Designing a nanobody against an Hpt domain-containing protein

The target is an Hpt domain-containing protein from Aureimonas ureilytica.

Target sequence: MKMSSCSQDLPVFDRTILLTNCGGDETLVGEIEGLLLAQLSVARRSLREVAPDERMGIAHALKGTARSCGALRLGDLAARLEGEPEAEENVASVTEAILSLEETLRADLACVTGAG

Starting nanobody, numbered sequentially along its chain: QVQLQESGGGLVQAGGSLRLSCAASGRTSSIQTVGWFRQAPGKEREFVAAISWSEGSTYDADSVKGRFAISRDNAKNTVYLQMNSLKPEDTAVYYCAALVIVSLGGRGELLIYWGQGTQVTVSS

Predicted complex (target, then binder):
């Protein structure tokens, strides 16, 4: 009997969660995606520069934001980084998840604004 | 609740400068990010720039990079948008927005609070 438990099984972006949190308002989704992209860019740059104790604060903020917007993979990886901030593999995993989420959000934002 | 009050809009000639202000009040400790959006007549509202509330790091849209700079005054709970080298294409209503997370039962809810907007008009 095998059990599979892996962060890679979580979606990069579950748009339904974000849309539900926006009350079904597609315009609001796009506005929130813009603000999320700014936060993600900041977090990615900061993680490259800071000591492990500062990583915990960044990871905590990322975990909350990611889970609220439907970025469940990033949320799980951020939780691991928060719990083990010295592990460089956790920094690498969170950084990769941020990059994947940024790409997905940019694509979604282009569709929301009618750029097609 | 978070309240945002914008100021600093007006009429300016092309090539000129303006500084917009966004004063935040209420439960400002819940703010994650503050950003500026703009909406020109007949167009969708678009992202301009944002700043991390706690860290002060910034992100600018490509359309304004190098011309606009967002900043924060920690003591005044106020975010600024410095707009330089203004073009007629920058004419729009500029809105301040705050992204807030409210933690309920282990999953936070995302909320966005808007200011009322301030008009910026750039003449030729």
């Amino acid at each position: 009997m095998k059990m599979s438990s892996c962060s890679q099984d979580l979606p990069v972006f579950d748009r339904t969660i974000l849309l539900t949190n926006c009350g079904g308002d597609e315009t609001l989704v796009g506005e929130i995606e813009g603000l999320l992209l700014a936060q993600l860019s900041v977090a990615r740059r900061s993680l490259r520069e800071v000591a492990p104790d500062e990583r915990m604060g960044i990871a905590h903020a990322l975990k909350g934001t990611a889970r609220s917007c439907g970025a469940l993979r990033l949320g799980d990886l951020a939780a691991r980084l928060e719990g083990e901030p010295e592990a460089e593999e956790n920094v690498a995993s969170v950084t990769e998840a941020i990059l994947s989420l940024e790409e997905t959000l940019r694509a979604d934002l282009a569709c929301v604004t009618g750029a097609g | 609740q978070v309240q945002l009050q914008e100021s600093g809009g007006g009429l300016v000639q092309a090539g000129g400068s303006l500084r917009l202000s966004c004063a935040a009040s209420g439960r400002t400790s819940s703010i994650q990010t503050v950003g500026w959006f703009r909406q020109a007549p007949g167009k969708e509202r678009e992202f301009v720039a944002a700043i991390s509330w706690s860290e002060g790091s910034t992100y600018d849209a490509d359309s304004v990079k190098g011309r606009f700079a967002i900043s924060r005054d920690n003591a005044k709970n106020t975010v600024y948008l410095q707009m330089n080298s203004l073009k007629p294409e920058d004419t729009a209503v500029y809105y301040c927005a705050a992204l807030v997370i409210v933690s309920l039962g282990g999953r936070g809810e995302l909320l966005i609070y808007w200011g009322q907007g301030t008009q910026v008009t750039v003449s030729s």

All structures here are computed models, and the binding outcomes drawn from them are predictions rather than measurements.

The first variant puts asparagine in place of Gln32, tyrosine in place of Leu99 and serine in place of Arg107. The predicted binding call is a loss against the starting nanobody, which remains the working design. Leu99 originally rests against target Ile32 and Leu35, and Arg107 hydrogen-bonds to the backbone of target Arg67. Tyrosine may fit the nonpolar patch poorly, but the variant has no reliable pose to check.

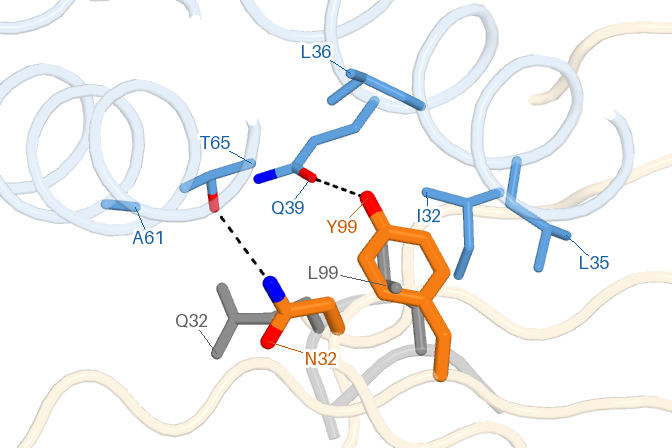
Tyrosine for Leu99 and asparagine for Gln32 near target Ile32, Leu35 and Gln39, with old side chains gray, new ones orange and target residues blue. Throughout, dashed lines are the polar contacts of just the one model drawn; only those that persist from model to model count as bonds in the text.

With tyrosine in place of Thr58, aspartate in place of Leu99 and serine in place of Gly108, predicted binding comes out weaker. Thr58 and Gly108 had made backbone hydrogen bonds to target Arg45 and Ser68, respectively. The new pose is uncertain, though a charge at position 99, beside hydrophobic side chains, is a plausible liability.

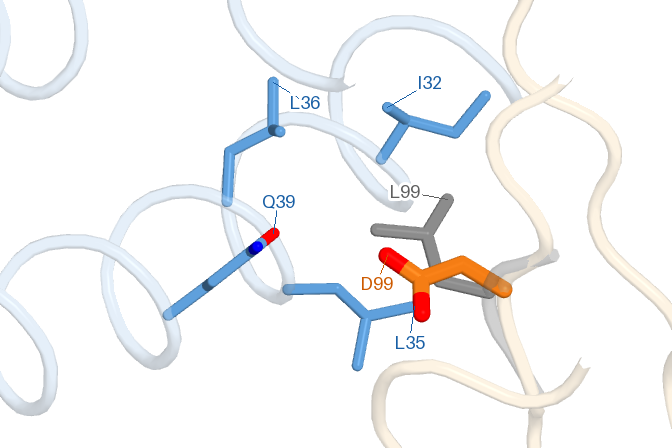
Aspartate for Leu99 near target Ile32 and Leu35, overlaid on the earlier pose.

Carrying asparagine in place of Ala50, aspartate in place of Leu99 and leucine in place of Ile112, the modeled complex appears less stable. Ile112 had packed against target Leu28, Ile32 and Leu35, so two swaps alter the same hydrophobic patch. Again no dependable pose emerges, and aspartate is only a suspect.

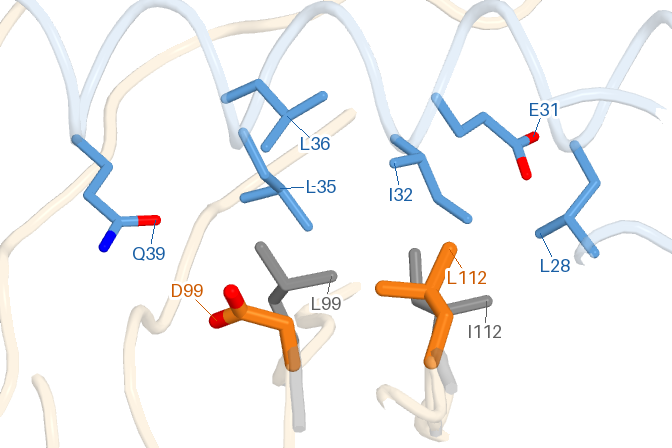
Leucine for Ile112 and aspartate for Leu99 near target Leu28, Ile32 and Leu35, overlaid on the earlier pose.

A variant with phenylalanine in place of Tyr59, proline in place of Ala97 and arginine in place of Leu110 loses on predicted affinity. Tyr59 had lain against target Ala38 and Ser41, and Leu110 against target Ile32, Ser68 and Cys69. Arginine may suit that largely nonpolar site badly, although the variant cannot be placed with confidence.

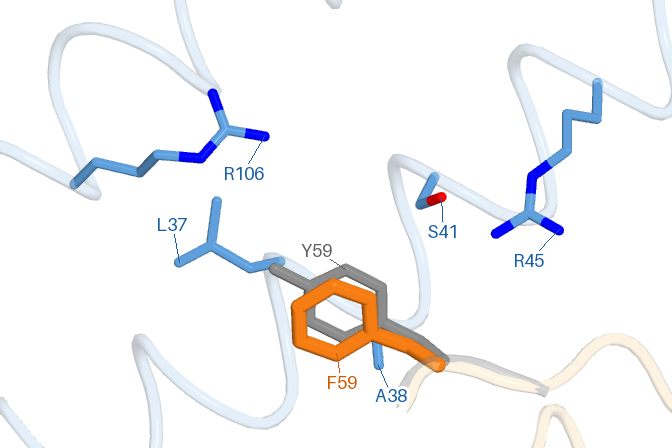
Phenylalanine for Tyr59 near target Ala38, Ser41 and Arg45, overlaid on the earlier pose.

For aspartate in place of Tyr59, arginine in place of Leu111 and valine in place of Ile112, the predicted call is a large gain, and this becomes the working design. Where tyrosine only packed, Asp59 in CDR2 hydrogen-bonds to target Ser41 and forms a salt bridge with target Arg45. Val112 keeps contact with target Ile32 and Leu35, while Arg111 only grazes target Asn21. The nanobody's own Arg45 loses its salt bridge to target Glu31. Aspartate's polar pairing is the likeliest source of the gain, but the swaps arrive together.

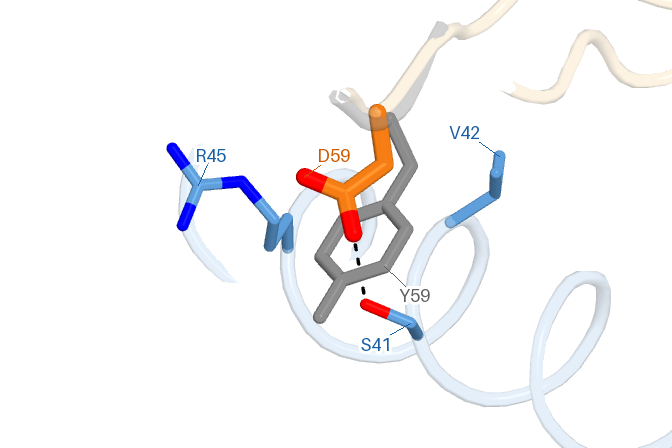
Aspartate for Tyr59 beside target Ser41, Val42 and Arg45, with the old binder overlaid on the new pose.

With leucine in place of Ile101 alone, predicted binding comes out stronger, and the swap is kept. Isoleucine touched target Gly64 and Thr65, whereas leucine touches only Gly64. Farther along CDR3, Arg107 gains contacts with target Ile17, Arg67 and Ser68, while Leu110 leaves target Leu36. The benefit may therefore come from how the loop settles around a differently branched side chain.

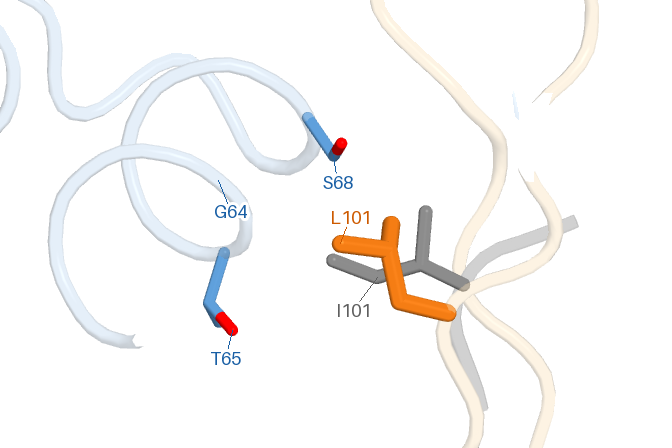
Leucine for Ile101 near target Gly64, Thr65 and Ser68.

Carrying serine in place of Thr58 and asparagine in place of Leu99, the modeled complex appears less stable than the working design. Ser58 preserves the backbone hydrogen bond to target Arg45. Asn99 still touches target Leu35 and hydrogen-bonds to Gln39, but gives up Leu36, and the nanobody's Arg107 loses several contacts. The new bond probably does not repay the lost hydrophobic packing.

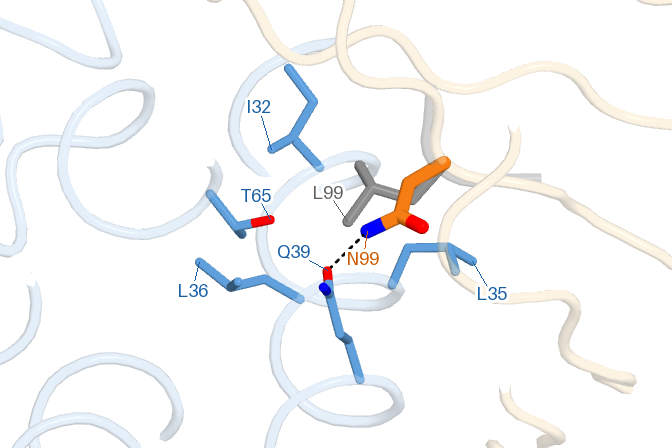
Asparagine for Leu99 among target Leu35, Leu36 and Gln39.

A variant with tyrosine in place of Asp59, isoleucine in place of Leu101 and isoleucine in place of Val112 loses heavily on predicted affinity. It has no trustworthy pose, and tyrosine cannot supply aspartate's salt bridge. Only Arg111 distinguishes this sequence from the start, which suggests that arginine alone does not account for the earlier large gain.

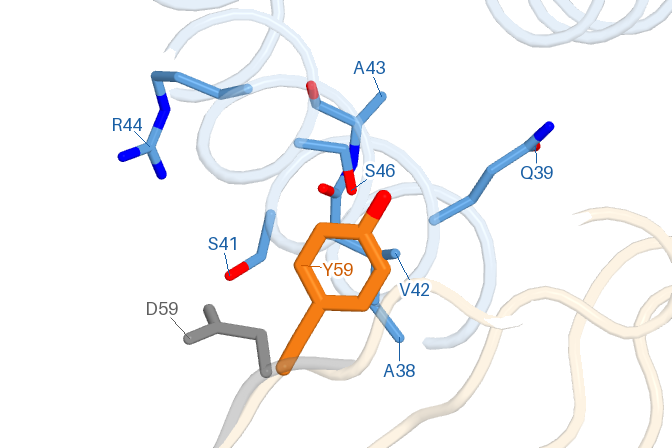
Tyrosine for Asp59 near target Ser41 and Val42, overlaid on the earlier pose.

For isoleucine in place of Glu109 and histidine in place of Arg111, the predicted call is a gain, and both swaps join the working design. Glu109 had packed against target Asn21, while Ile109 only brushes Asn21 and Ser68. Neither residue at position 111 holds a steady contact, and Arg107 loses its hold on the target. The contacts do not explain this improvement.

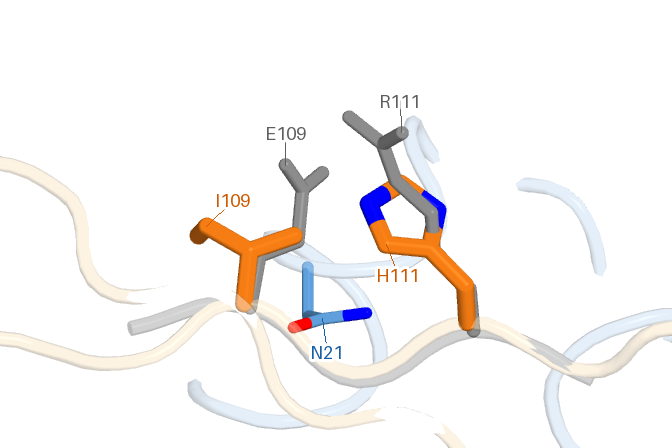
Isoleucine for Glu109 and histidine for Arg111, shown with target Asn21.

With isoleucine in place of Leu99, glutamine in place of Leu101 and threonine in place of Gly108, predicted binding comes out much weaker. These CDR3 positions had met target Leu35 and Leu36, Gly64, and Ser68, respectively. Added branching or polarity could disturb the loop's fit, but the pose is too uncertain to tell.

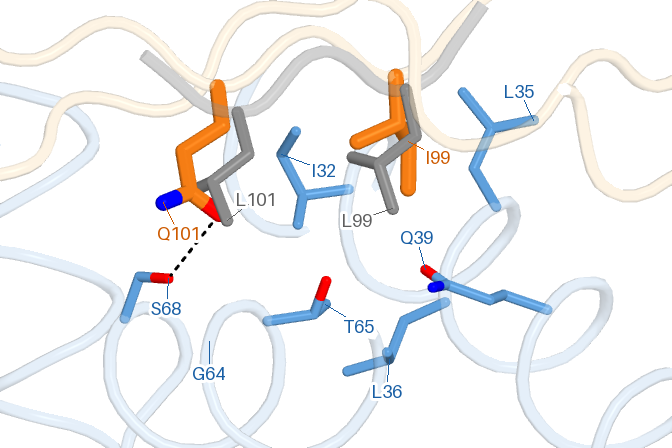
Isoleucine for Leu99 and glutamine for Leu101 near target Leu35, Leu36 and Gly64.

Carrying leucine in place of both Gln32 and Arg107, the modeled complex appears far less stable. Position 32 remains at the fringe, near target Gln39 and Thr65, and position 107 has no steady contact before or after. The damage seems indirect: Leu110 loses its backbone hydrogen bond to target Asn21 and its packing on Cys69, and Glu55 leaves target Ile58.

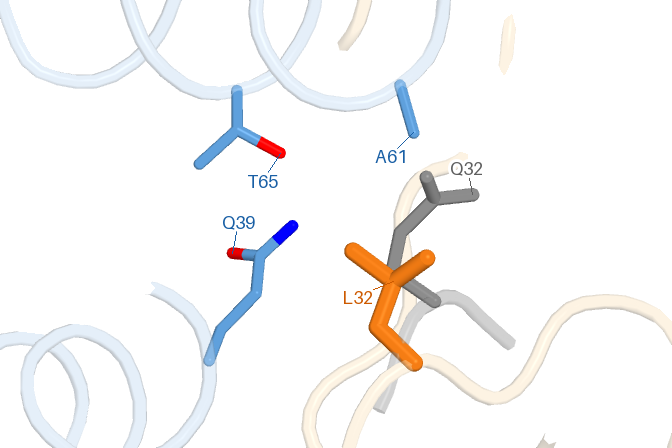
Leucine for Gln32 near target Gln39, Ala61 and Thr65.

A variant with valine in place of Gly35, serine in place of Ile51 and valine in place of Ser52 loses on predicted affinity. Val35 adds packing against target Leu35 and Ala38, and Val52 against target Val42, from which Ser51 withdraws. However, Leu110 loses its bond to target Asn21, and Trp114 leaves target Leu35. New hydrophobic contacts apparently need not help when established ones are displaced.

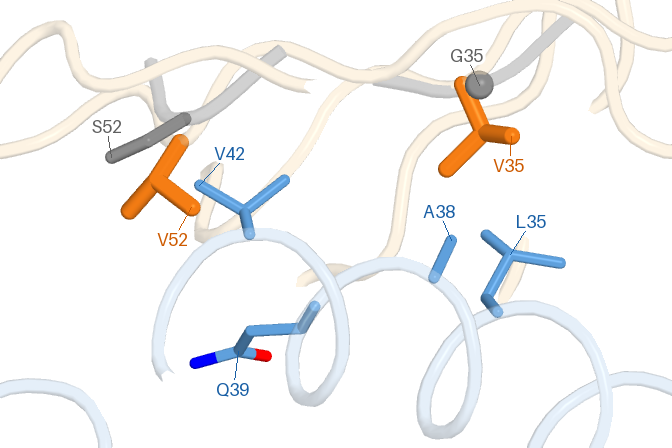
Valine for both Gly35 and Ser52 near target Leu35, Ala38 and Val42.

For glycine in place of Asp59, leucine in place of Ala97 and valine in place of Leu99, the predicted call is a large loss. Glycine removes the carboxylate that paired with target Ser41 and Arg45, while the other swaps change the shapes facing target Leu35. Without a credible pose, their effects cannot be separated.

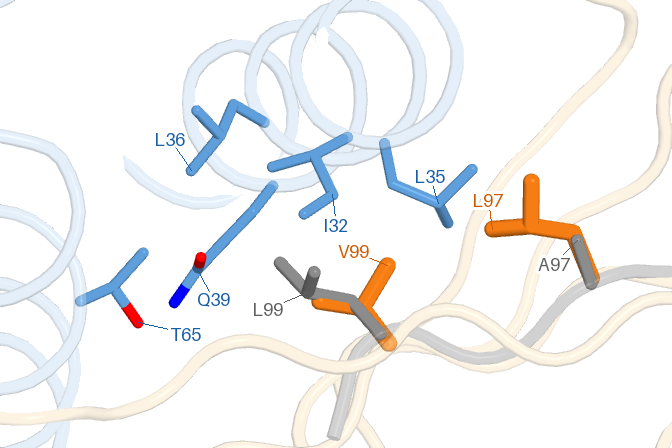
Valine for Leu99 and leucine for Ala97 near target Leu35 and Leu36, overlaid on the earlier pose.

With valine in place of Thr33, tyrosine in place of Asp59 and arginine in place of Ser103, predicted binding comes out much weaker. Val33 keeps the contact with target Gln39, and Arg103 only skims target His60 and Gly64. Tyr59 rests on target Ser41 with neither hydrogen bond nor salt bridge, which again points to aspartate's value. Leu99, Leu110 and Trp114 also each lose a contact.

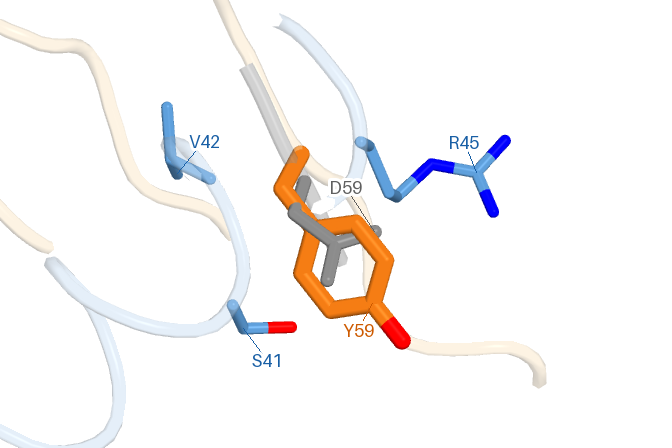
Tyrosine for Asp59 beside target Ser41, Val42 and Arg45.

Carrying valine in place of Ser57 and threonine in place of Ile109, the modeled complex appears far less stable. Val57 packs against target Val42, Arg45 and Ser46 but lacks the hydroxyl that bonded to Ser46. Thr109 remains peripheral, and Leu110 again loses its bond to target Asn21. The missing hydrogen bonds may outweigh the added packing.

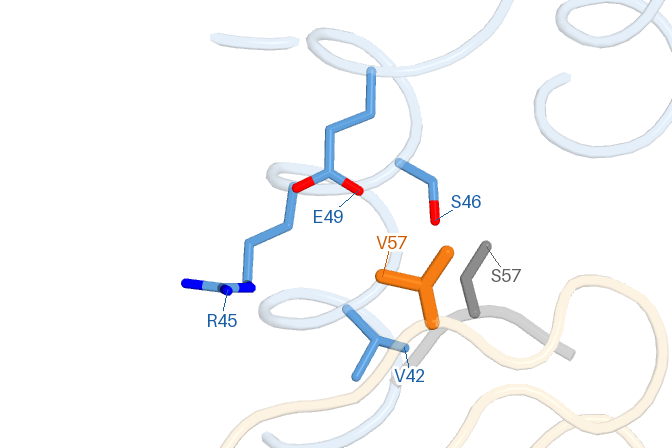
Valine for Ser57 near target Val42, Arg45 and Ser46.

The variant with only valine in place of Ala97 loses heavily on predicted affinity. Alanine packed against target Leu35, yet the larger valine scarcely reaches it. Asp59 loses packing on target Ser41, Leu99 leaves target Leu36, and Leu110 loses its bond to target Asn21. The extra bulk probably shifts how the whole nanobody sits, consistent with the losses in variants bearing proline or leucine here.

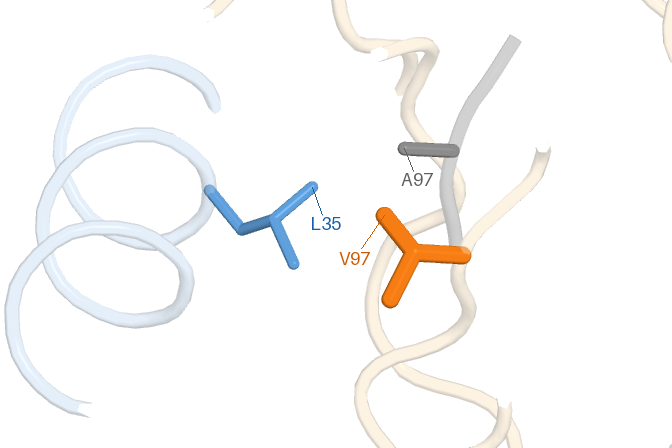
Valine for Ala97 beside target Leu35.

The best design overall carries Asp59, Leu101, Ile109, His111 and Val112. It has a confidently modeled interface and is predicted to bind far better than the start.

Final sequence: QVQLQESGGGLVQAGGSLRLSCAASGRTSSIQTVGWFRQAPGKEREFVAAISWSEGSTDDADSVKGRFAISRDNAKNTVYLQMNSLKPEDTAVYYCAALVLVSLGGRGILHVYWGQGTQVTVSS

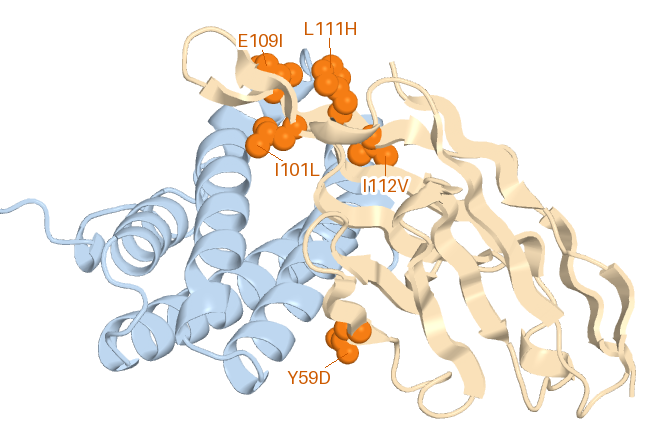
The final complex, with the target pale blue, the binder pale orange and side chains that differ from the start as orange spheres.

The predictions favor a binder that covers the helical patch at target Ile32, Leu35 and Leu36 with closely fitted hydrophobic side chains: a small Ala97, Leu99, Leu110 and Val112, flanked by framework Phe37 and Trp114. Leucine is preferred to isoleucine at position 101, against target Gly64. Around this core they favor polar partners, with Asp59 for target Ser41 and Arg45, Ser57 for target Ser46, and backbone hydrogen bonds from Gly108 and Leu110 to target Ser68 and Asn21.

They disfavor enlarging Ala97, removing the charge at position 59, and adding packing at the expense of established hydrogen bonds. Every variant that replaces Leu99 also fares worse, although always with other swaps present.